Editing a minibinder against a rhodanese-like protein

The target is a rhodanese-like domain-containing protein from Alphaproteobacteria: MMIKSVSELVKEAMEQIKTISVKELKIIMETNRKAVIIDIRDIRELKKTGKVKLAKHVPRGMLEFWLDPSSPYFKKELTIDKPKILYCASNWRSALAVKTLQDMGFKNICHVEGGFKAIEDGGFEIEIIN

The starting design is a 94-residue minibinder: EEEFEFEEEGEPVRVRRRRSEDEEIVTVDIGDYTFHFVRADGVLRALVLDAETGDILWAGPKKLSKEEQNAGKLRKHYKEFIREFKEYKRRERQ

Co-folded model of the target and the binder:
Amino acid sequence: MMIKSVSELVKEAMEQIKTISVKELKIIMETNRKAVIIDIRDIRELKKTGKVKLAKHVPRGMLEFWLDPSSPYFKKELTIDKPKILYCASNWRSALAVKTLQDMGFKNICHVEGGFKAIEDGGFEIEIIN
Amino acid sequence: EEEFEFEEEGEPVRVRRRRSEDEEIVTVDIGDYTFHFVRADGVLRALVLDAETGDILWAGPKKLSKEEQNAGKLRKHYKEFIREFKEYKRRERQ
């Protein structure tokens, strides 16, 4: 096979990253030191469904560039010493994103099983995006 | 919610248990760690946080048979997981 399938890539990533449930996300957000929730979806998805209100929008295509302190696109407000919890529509894009950030040397990164729909069903407030 | 405190090997331990219709959470504060054992939708998961920073040190499923889900056997499994995790972290720091 000359091109590795995305399902194989995601499976390999999932073996090396942390995945949390929505219930665990609730527990984490109740702590004194809150995590940063990051929505990595495309803006058109956010306009269609909304975004988790507490989440920051960091589109997948800019993620590494906005988080890397040496990048010319670095966003200082995203480089805090708090856990970063990514989500996408489900968990394939976020799995690949977490793996990539770990390979770059970022610590304390994970993602949410079931993505946006699971978080919404778990009772998190949704913000409408215009 | 049930709560009790005791010492184990000279270390203070605080255990909290919260139960609802479809969910049980057992939280164990011991040493530098907070362990959350979350049983929901037929699945048991463990979440380990750094007690000071809130950093996520571990997250994942823990498979248990129906027999192992009895209260007494669950406590044994939680204690074993805690012991194993603390040993893992001790070795990692070397």
């Amino acid at each position: 096979m000359m091109i590795k399938s995305v399902s194989e890539l995601v499976k390999e990533a999932m073996e090396q990253i942390k995945t949390i449930s929505v219930k665990e996300l609730k527990i984490i957000m109740e702590t004194n030191r809150k995590a940063v929730i990051i929505d990595i979806r495309d803006i058109r998805e956010l306009k269609k469904t909304g975004k988790v209100k507490l989440a920051k929008h960091v589109p997948r295509g800019m993620l590494e560039f906005w988080l890397d302190p040496s990048s010319p696109y670095f966003k200082k407000e995203l480089t805090i010493d708090k856990p970063k919890i990514l989500y996408c529509a489900s968990n394939w894009r976020s799995a690949l994103a977490v793996k990539t950030l770990q390979d770059m040397g970022f610590k304390n990164i994970c993602h949410v099983e079931g993505g946006f729909k699971a978080i919404e069903d778990g009772g998190f407030e949704i913000e409408i995006i215009n | 919610e049930e709560e009790f405190e005791f010492e184990e090997e000279g270390e203070p331990v605080r255990v909290r248990r919260r139960r609802s219709e479809d969910e049980e959470i057992v939280t164990v504060d011991i040493g530098d760690y907070t362990f959350h054992f979350v049983r929901a939708d037929g699945v048991l998961r463990a979440l380990v946080l750094d007690a000071e920073t809130g950093d996520i040190l571990w997250a994942g499923p823990k498979k248990l048979s129906k027999e192992e889900q009895n209260a007494g056997k669950l406590r044994k499994h939680y204690k074993e997981f805690i012991r194993e995790f603390k040993e893992y972290k001790r070795r990692e720091r070397q």

The site centers on a helical stretch of the target that presents charged K23 and E24 beside hydrophobic I27 and I28. The binder lays several strands across it, and a binder loop reaches toward target P83 and N108. All structures and binding effects described here come from computation rather than measurement. Edits always name binder residues, and each mutant is built on and compared with the baseline, meaning the best design so far.

Here's the takeaway for I25L+R45E+D55S+I56M: predicted binding deteriorates sharply. In the baseline, binder I25 rests on target I27, and binder R45 forms a salt bridge with target E24. In the loop, binder D55 pairs with target R33, while binder I56 sits against target I28 and P83. The mutant cannot be placed reliably, so its contacts are unknown. Neither salt bridge could survive these edits, which is a plausible cost, but no single edit can take the blame.

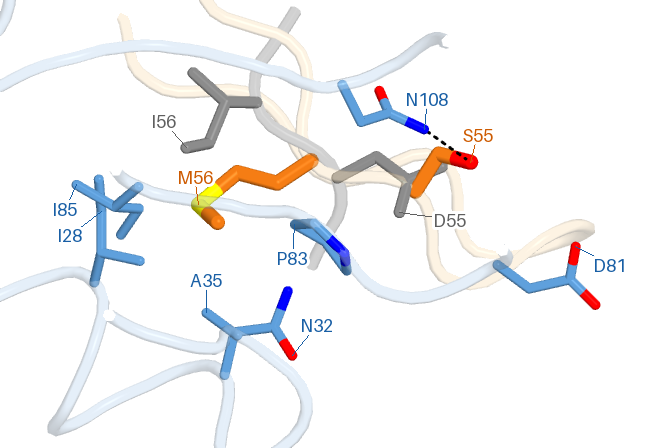
I56M+D55S near target I28, P83 and N108, with old side chains gray, new ones orange and target residues blue. Dashes in these pictures mark polar contacts in a single prediction; only those that persist from model to model count as bonds in the text.

With I56M alone, the mutant is predicted to bind far less strongly than the baseline. Its backbone keeps the hydrogen bond to target N108, but the side chain leaves target I28 and P83 for K18, I20 and C110. Elsewhere, binder L47 loses touch with target I27, and binder R45 gains a salt bridge to target E113. Methionine is also hydrophobic, but longer and more flexible, so the likely lesson is that shape matters here.

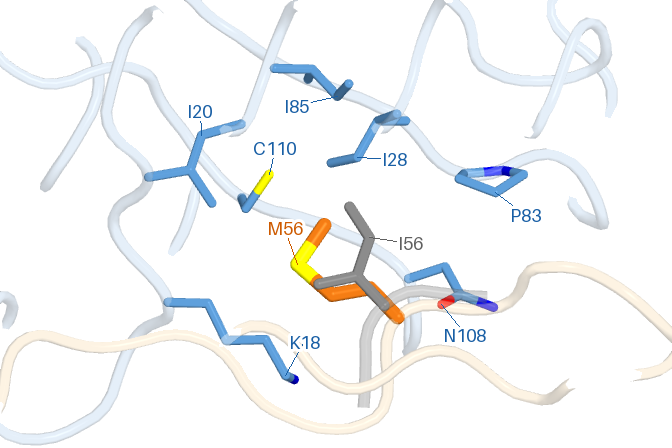
I56M among target K18, I20, I28, P83 and C110.

Scoring I56A suggests much poorer binding to the target. No dependable arrangement of the complex emerges. Alanine's methyl group probably cannot fill the space that isoleucine occupies against target I28 and P83.

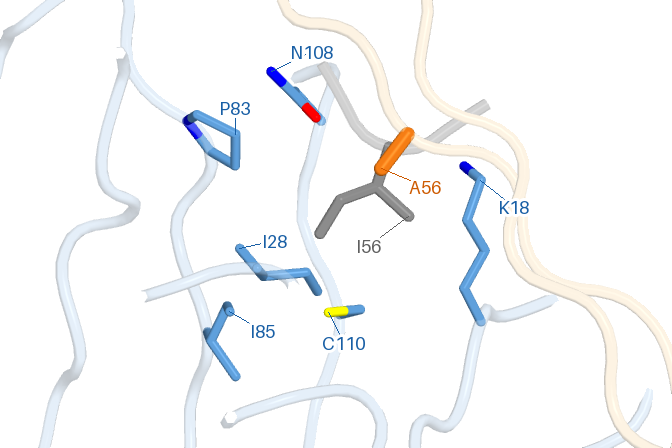
I56A laid onto the baseline pose, near target I28, P83 and I85.

Note on I25V+R45Y+A46K+I56G: predicted binding goes down steeply. Valine shortens the side chain facing target I27, tyrosine removes the charge paired with target E24, and lysine adds bulk where binder A46 only grazes that glutamate. Glycine leaves no side chain to meet target I28 and P83. The mutant's placement is uncertain, and although trimming binder I56 is already costly alone, the other edits may contribute too.

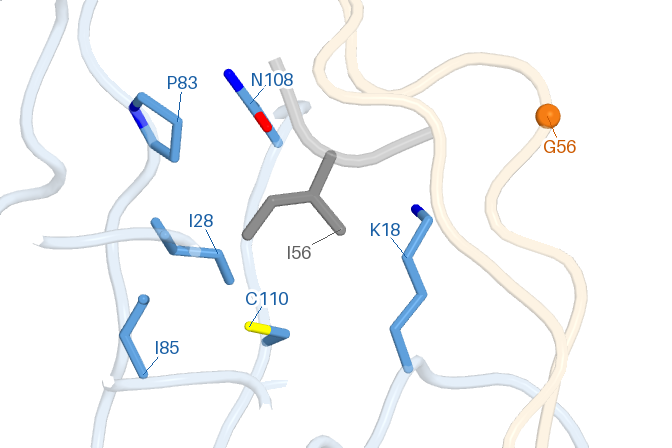
I56G laid onto the baseline pose, near target I28, P83 and N108.

The takeaway for R45V+L49A+I56W+A59S is that modelled binding deteriorates badly. In the baseline, binder L49 only brushes target I28 and T31, as binder A59 does target T19 and I20. The more obvious suspects are valine, which cannot form a salt bridge with target E24, and tryptophan, which may be too bulky for the isoleucine's place. Without a trustworthy model of the complex, both remain inferences.

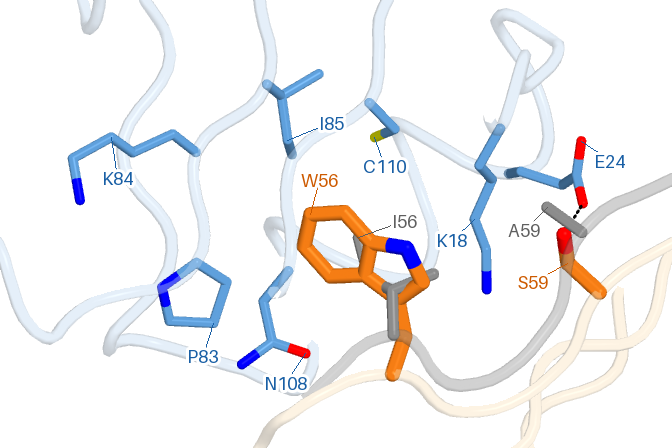
I56W+A59S with target K18, E24, P83 and I85.

When I25F+R45Y+L49V+I56V is assessed, the mutant is expected to bind much more weakly than the baseline. Phenylalanine enlarges the side chain at target I27, tyrosine again gives up the salt bridge to target E24, and both valines shorten side chains near target I28. The prediction settles on no convincing position, so the effects of size and charge cannot be separated.

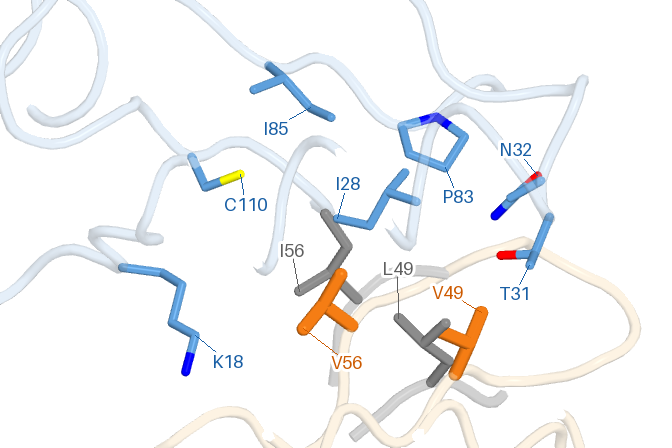
I56V+L49V near target I28, T31 and P83.

Scoring R18E+R45A+A46R+L49F suggests far poorer binding. This time binder I56 is intact, yet the complex is still poorly defined. Binder R18, A46 and L49 make only glancing contact in the baseline, whereas R45 pairs with target E24 and hydrogen-bonds to the backbone of target T19. An arginine one place along may be no substitute, since neighboring side chains in a strand usually point opposite ways, though the other edits could also be responsible.

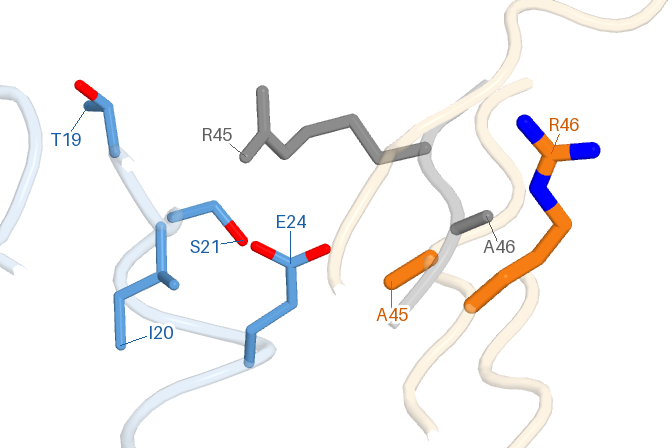
R45A+A46R beside target T19, I20, S21 and E24.

Note on P61K: predicted binding goes up. The proline has no lasting contact with the target, while the lysine forms a salt bridge with target E113. Binder R45 now also pairs with E113 and lies against target S21, giving up its hydrogen bond to target T19, and binder L47 loses contact with target I27. Better charge pairing probably outweighs those losses. P61K is carried forward in the new baseline.

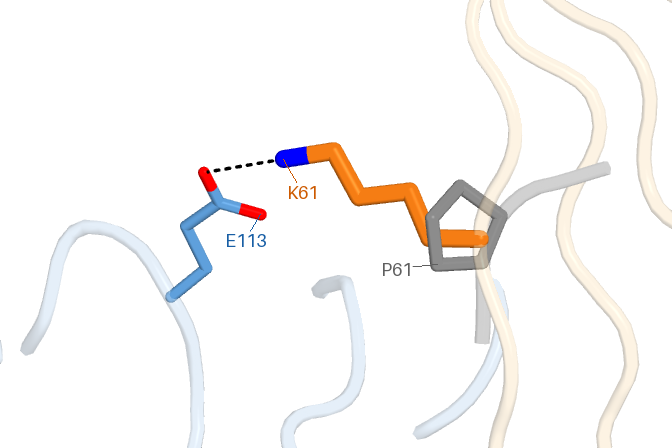
P61K with target E113.

Here's the takeaway for R45E: computed binding deteriorates severely. The baseline arginine bridges target E24 and E113. Glutamate manages a hydrogen bond to target S21, but forfeits those salt bridges and puts a negative charge close to E24. Further away, binder E23 and A40 stop packing against target K23, and the backbone of binder G54 loses a hydrogen bond to target N32. This isolated edit is good evidence that the acidic patch favors a positive partner.

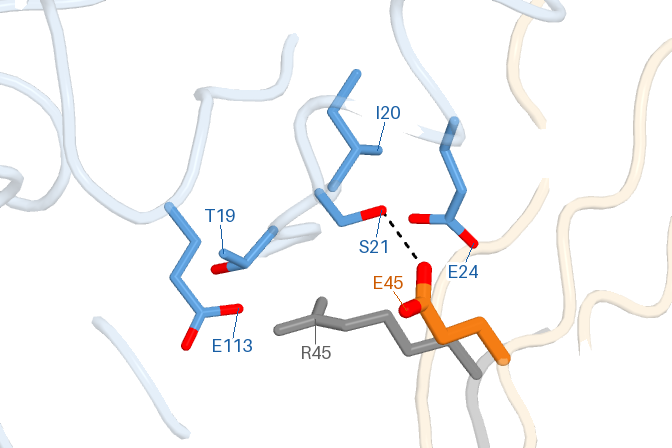
R45E near target S21, E24 and E113.

The K73L mutant is predicted to bind about as strongly as the baseline. This position lies in the binder's helix, where neither lysine nor leucine holds a contact with the target. The edit is not kept.

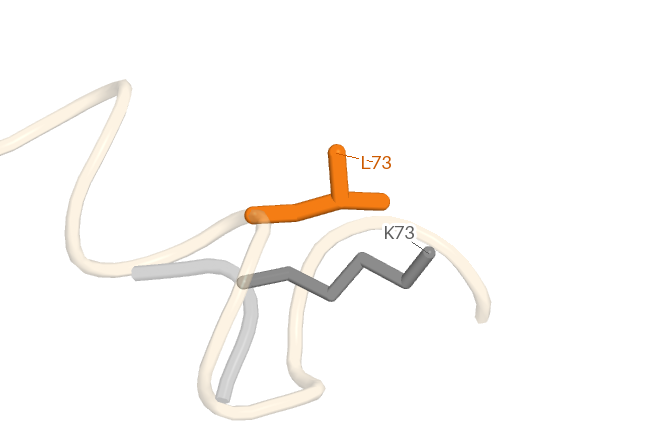
K73L, with no target residue close enough to draw.

Scoring E11Q+E21P+E23D+G60K suggests better binding to the target. Of these positions, only binder 23 consistently touches the target, and the shorter aspartate keeps the packing and salt bridge that glutamate makes with target K23. The contacts therefore do not explain the gain. Proline might stiffen the loop at binder 21, or the more positive net charge might help, but no mutant isolates either idea. All four edits join P61K in the baseline.

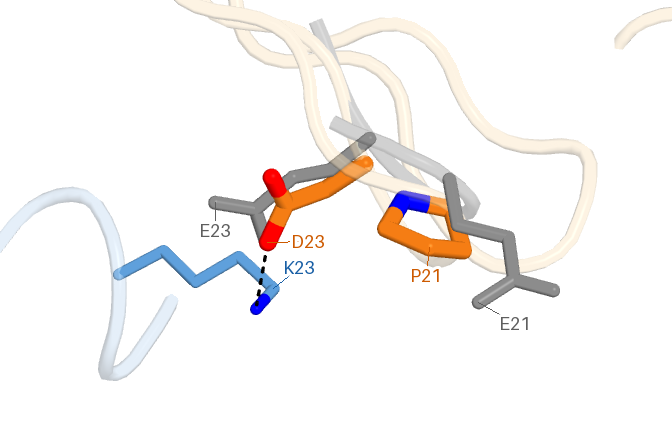
E23D+E21P with target K23.

Note on K86L: predicted binding stays roughly put. This is another position in the binder's helix with no persistent target partner before or after the edit, so removing its charge breaks no interface pairing. The baseline keeps lysine.

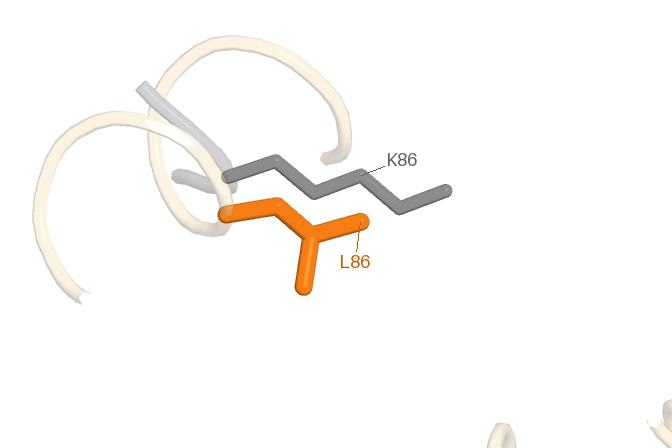
K86L, with no target residue within drawing range.

The takeaway for E8A is that modelled binding holds about steady. Neither glutamate nor alanine engages the target from this spot in the binder's first strand, and the baseline is unchanged.

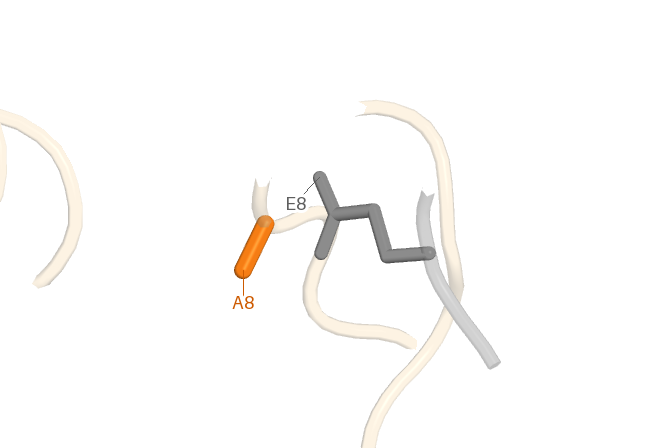
E8A, with the old binder laid onto the new pose and no target residue nearby.

With E52K, the mutant is expected to bind about as well as the baseline. Binder 52 lies just before the loop residues that meet the target, but finds no regular partner with either charge. Being close to the interface in sequence need not put a side chain in it. The edit is dropped.

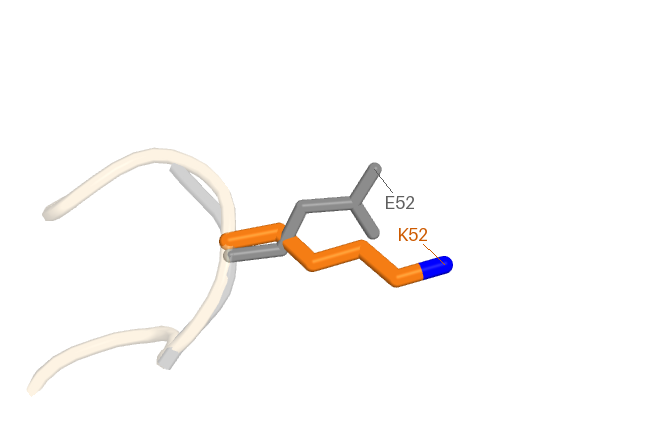
E52K, with no target residue near enough to show.

Scoring L47Y+G54N+I56V+A59R suggests much weaker binding. In the current baseline, binder I56 nestles among target I28, P83, I85 and C110, with backbone hydrogen bonds to target K18 and N108. Binder L47 lies against target E24 and I28, binder A59 touches target K18, and binder G54 bonds through its backbone to target N32. The mutant has no reliable placement. Valine may underfill the hydrophobic pocket while the larger replacements crowd its surroundings.

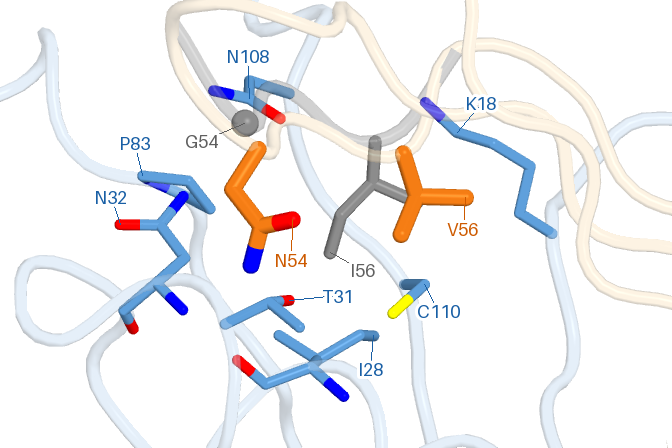
I56V+G54N laid onto the baseline pose, near target I28, N32, P83 and N108.

Note on F35I: computed binding stays about where it is. Neither side chain at this strand position keeps contact with the target. Binder I56 loses its contact with target C110, which hints that this part of its packing is dispensable. The baseline retains phenylalanine.

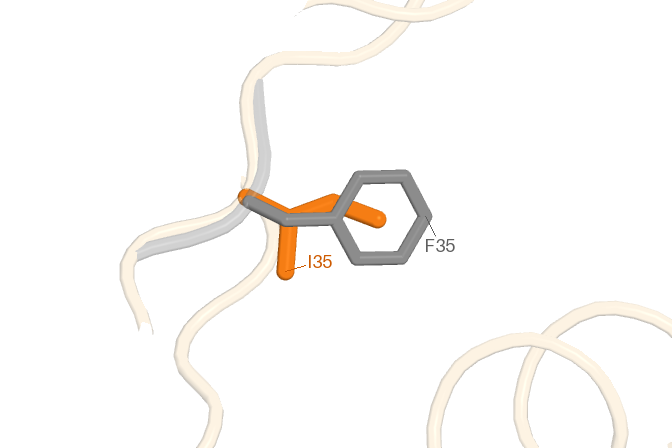
F35I, with no target residue close enough to appear.

Here's the takeaway for D23S+G54V+A59P+K61L: predicted binding deteriorates greatly. Serine and leucine remove the charges that pair with target K23 and E113, respectively. Valine may restrict the binder loop beside target N32, and proline, which lacks a backbone amide hydrogen, may disturb the strand beside target K18. The modelled complex is too uncertain to show which matters most.

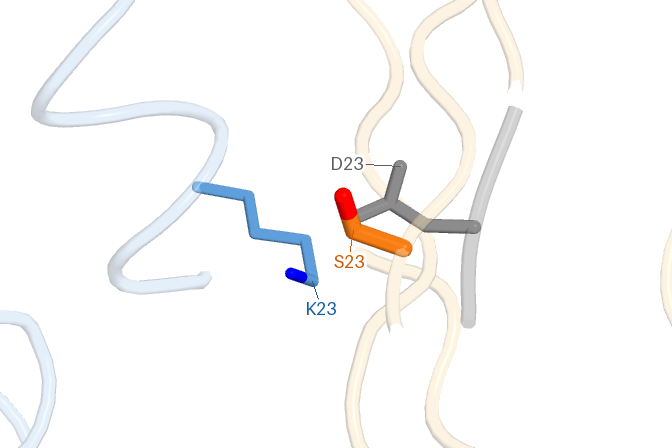
D23S laid onto the baseline pose, beside target K23.

When D23S+A46S+L47M+I56V is assessed, the mutant is predicted to bind far less strongly than the baseline. Target K23 again loses its acidic partner, and binder 46, which only skims target E24, becomes polar. The other two swaps look conservative, but both reshape side chains resting on target I28. No credible binding arrangement is found, so the cost belongs to the set as a whole.

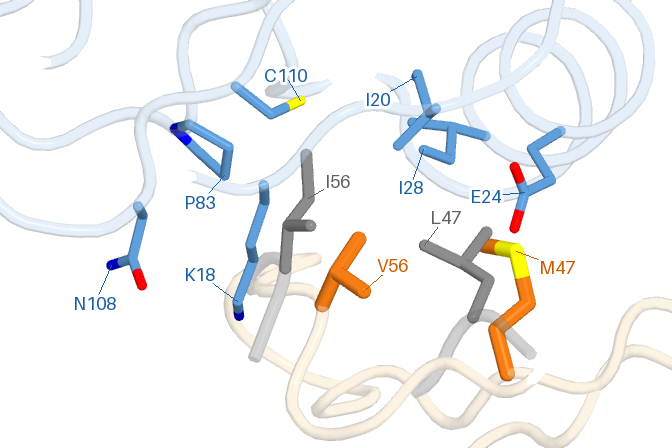
I56V+L47M among target E24, I28, P83 and C110.

Scoring P12R+R19K+N70T+R93Q suggests essentially unchanged binding. These edits fall in a strand, a loop and the helix of the binder, and none of the old or new residues maintains a target contact. They are not carried forward.

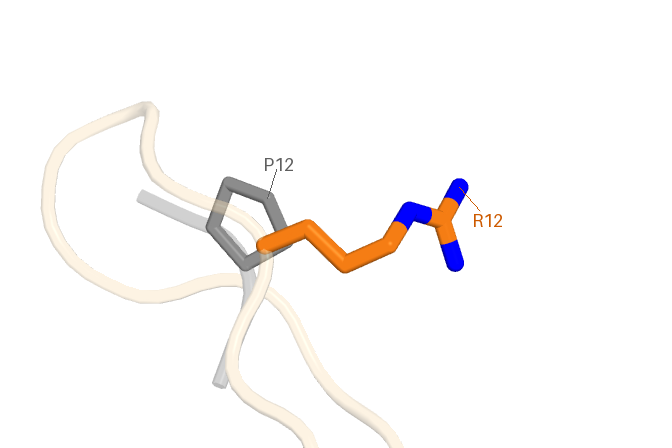
P12R, with no target residue near enough to draw.

The best design overall carries E11Q+E21P+E23D+G60K+P61K: EEEFEFEEEGQPVRVRRRRSPDDEIVTVDIGDYTFHFVRADGVLRALVLDAETGDILWAKKKKLSKEEQNAGKLRKHYKEFIREFKEYKRRERQ

It is predicted to bind far better than the starting design, and its interface is modelled with confidence.

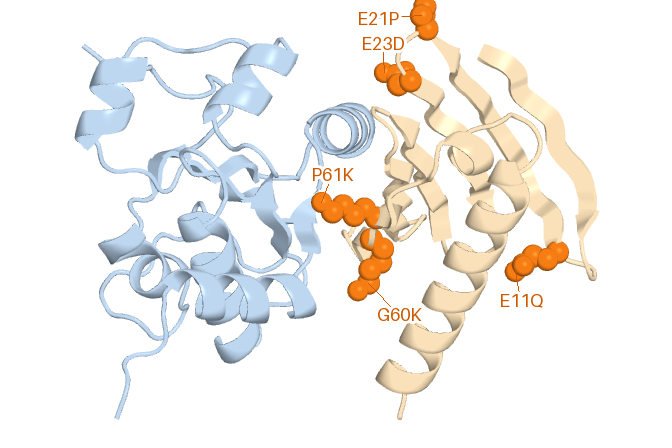
The whole final complex, with the target pale blue, the binder pale orange and side chains that differ from the start as orange spheres.

Against this target, the predictions favor a closely fitted hydrophobic center flanked by matching charges. At binder 56 they favor isoleucine, seated against target I28, P83 and I85, in a loop whose backbone hydrogen-bonds to target K18, N32 and N108. Binder L47 also covers target I28, binder I25 and H36 cover target I27, and binder V38 and A40 support target K23, although none of these is tested alone. Around that center, the favored design offers target K23 an acidic side chain at binder 23, target E24 and E113 an arginine at binder 45, and target E113 a lysine at binder 61.

The predictions argue against a negative charge at binder 45 and against either alanine or methionine at binder 56. They also disfavor every tested combination that replaces several interface residues at once. Edits away from the interface mostly leave predicted binding unchanged, and the clearest gain from a single edit comes from adding a positive side chain within reach of target E113.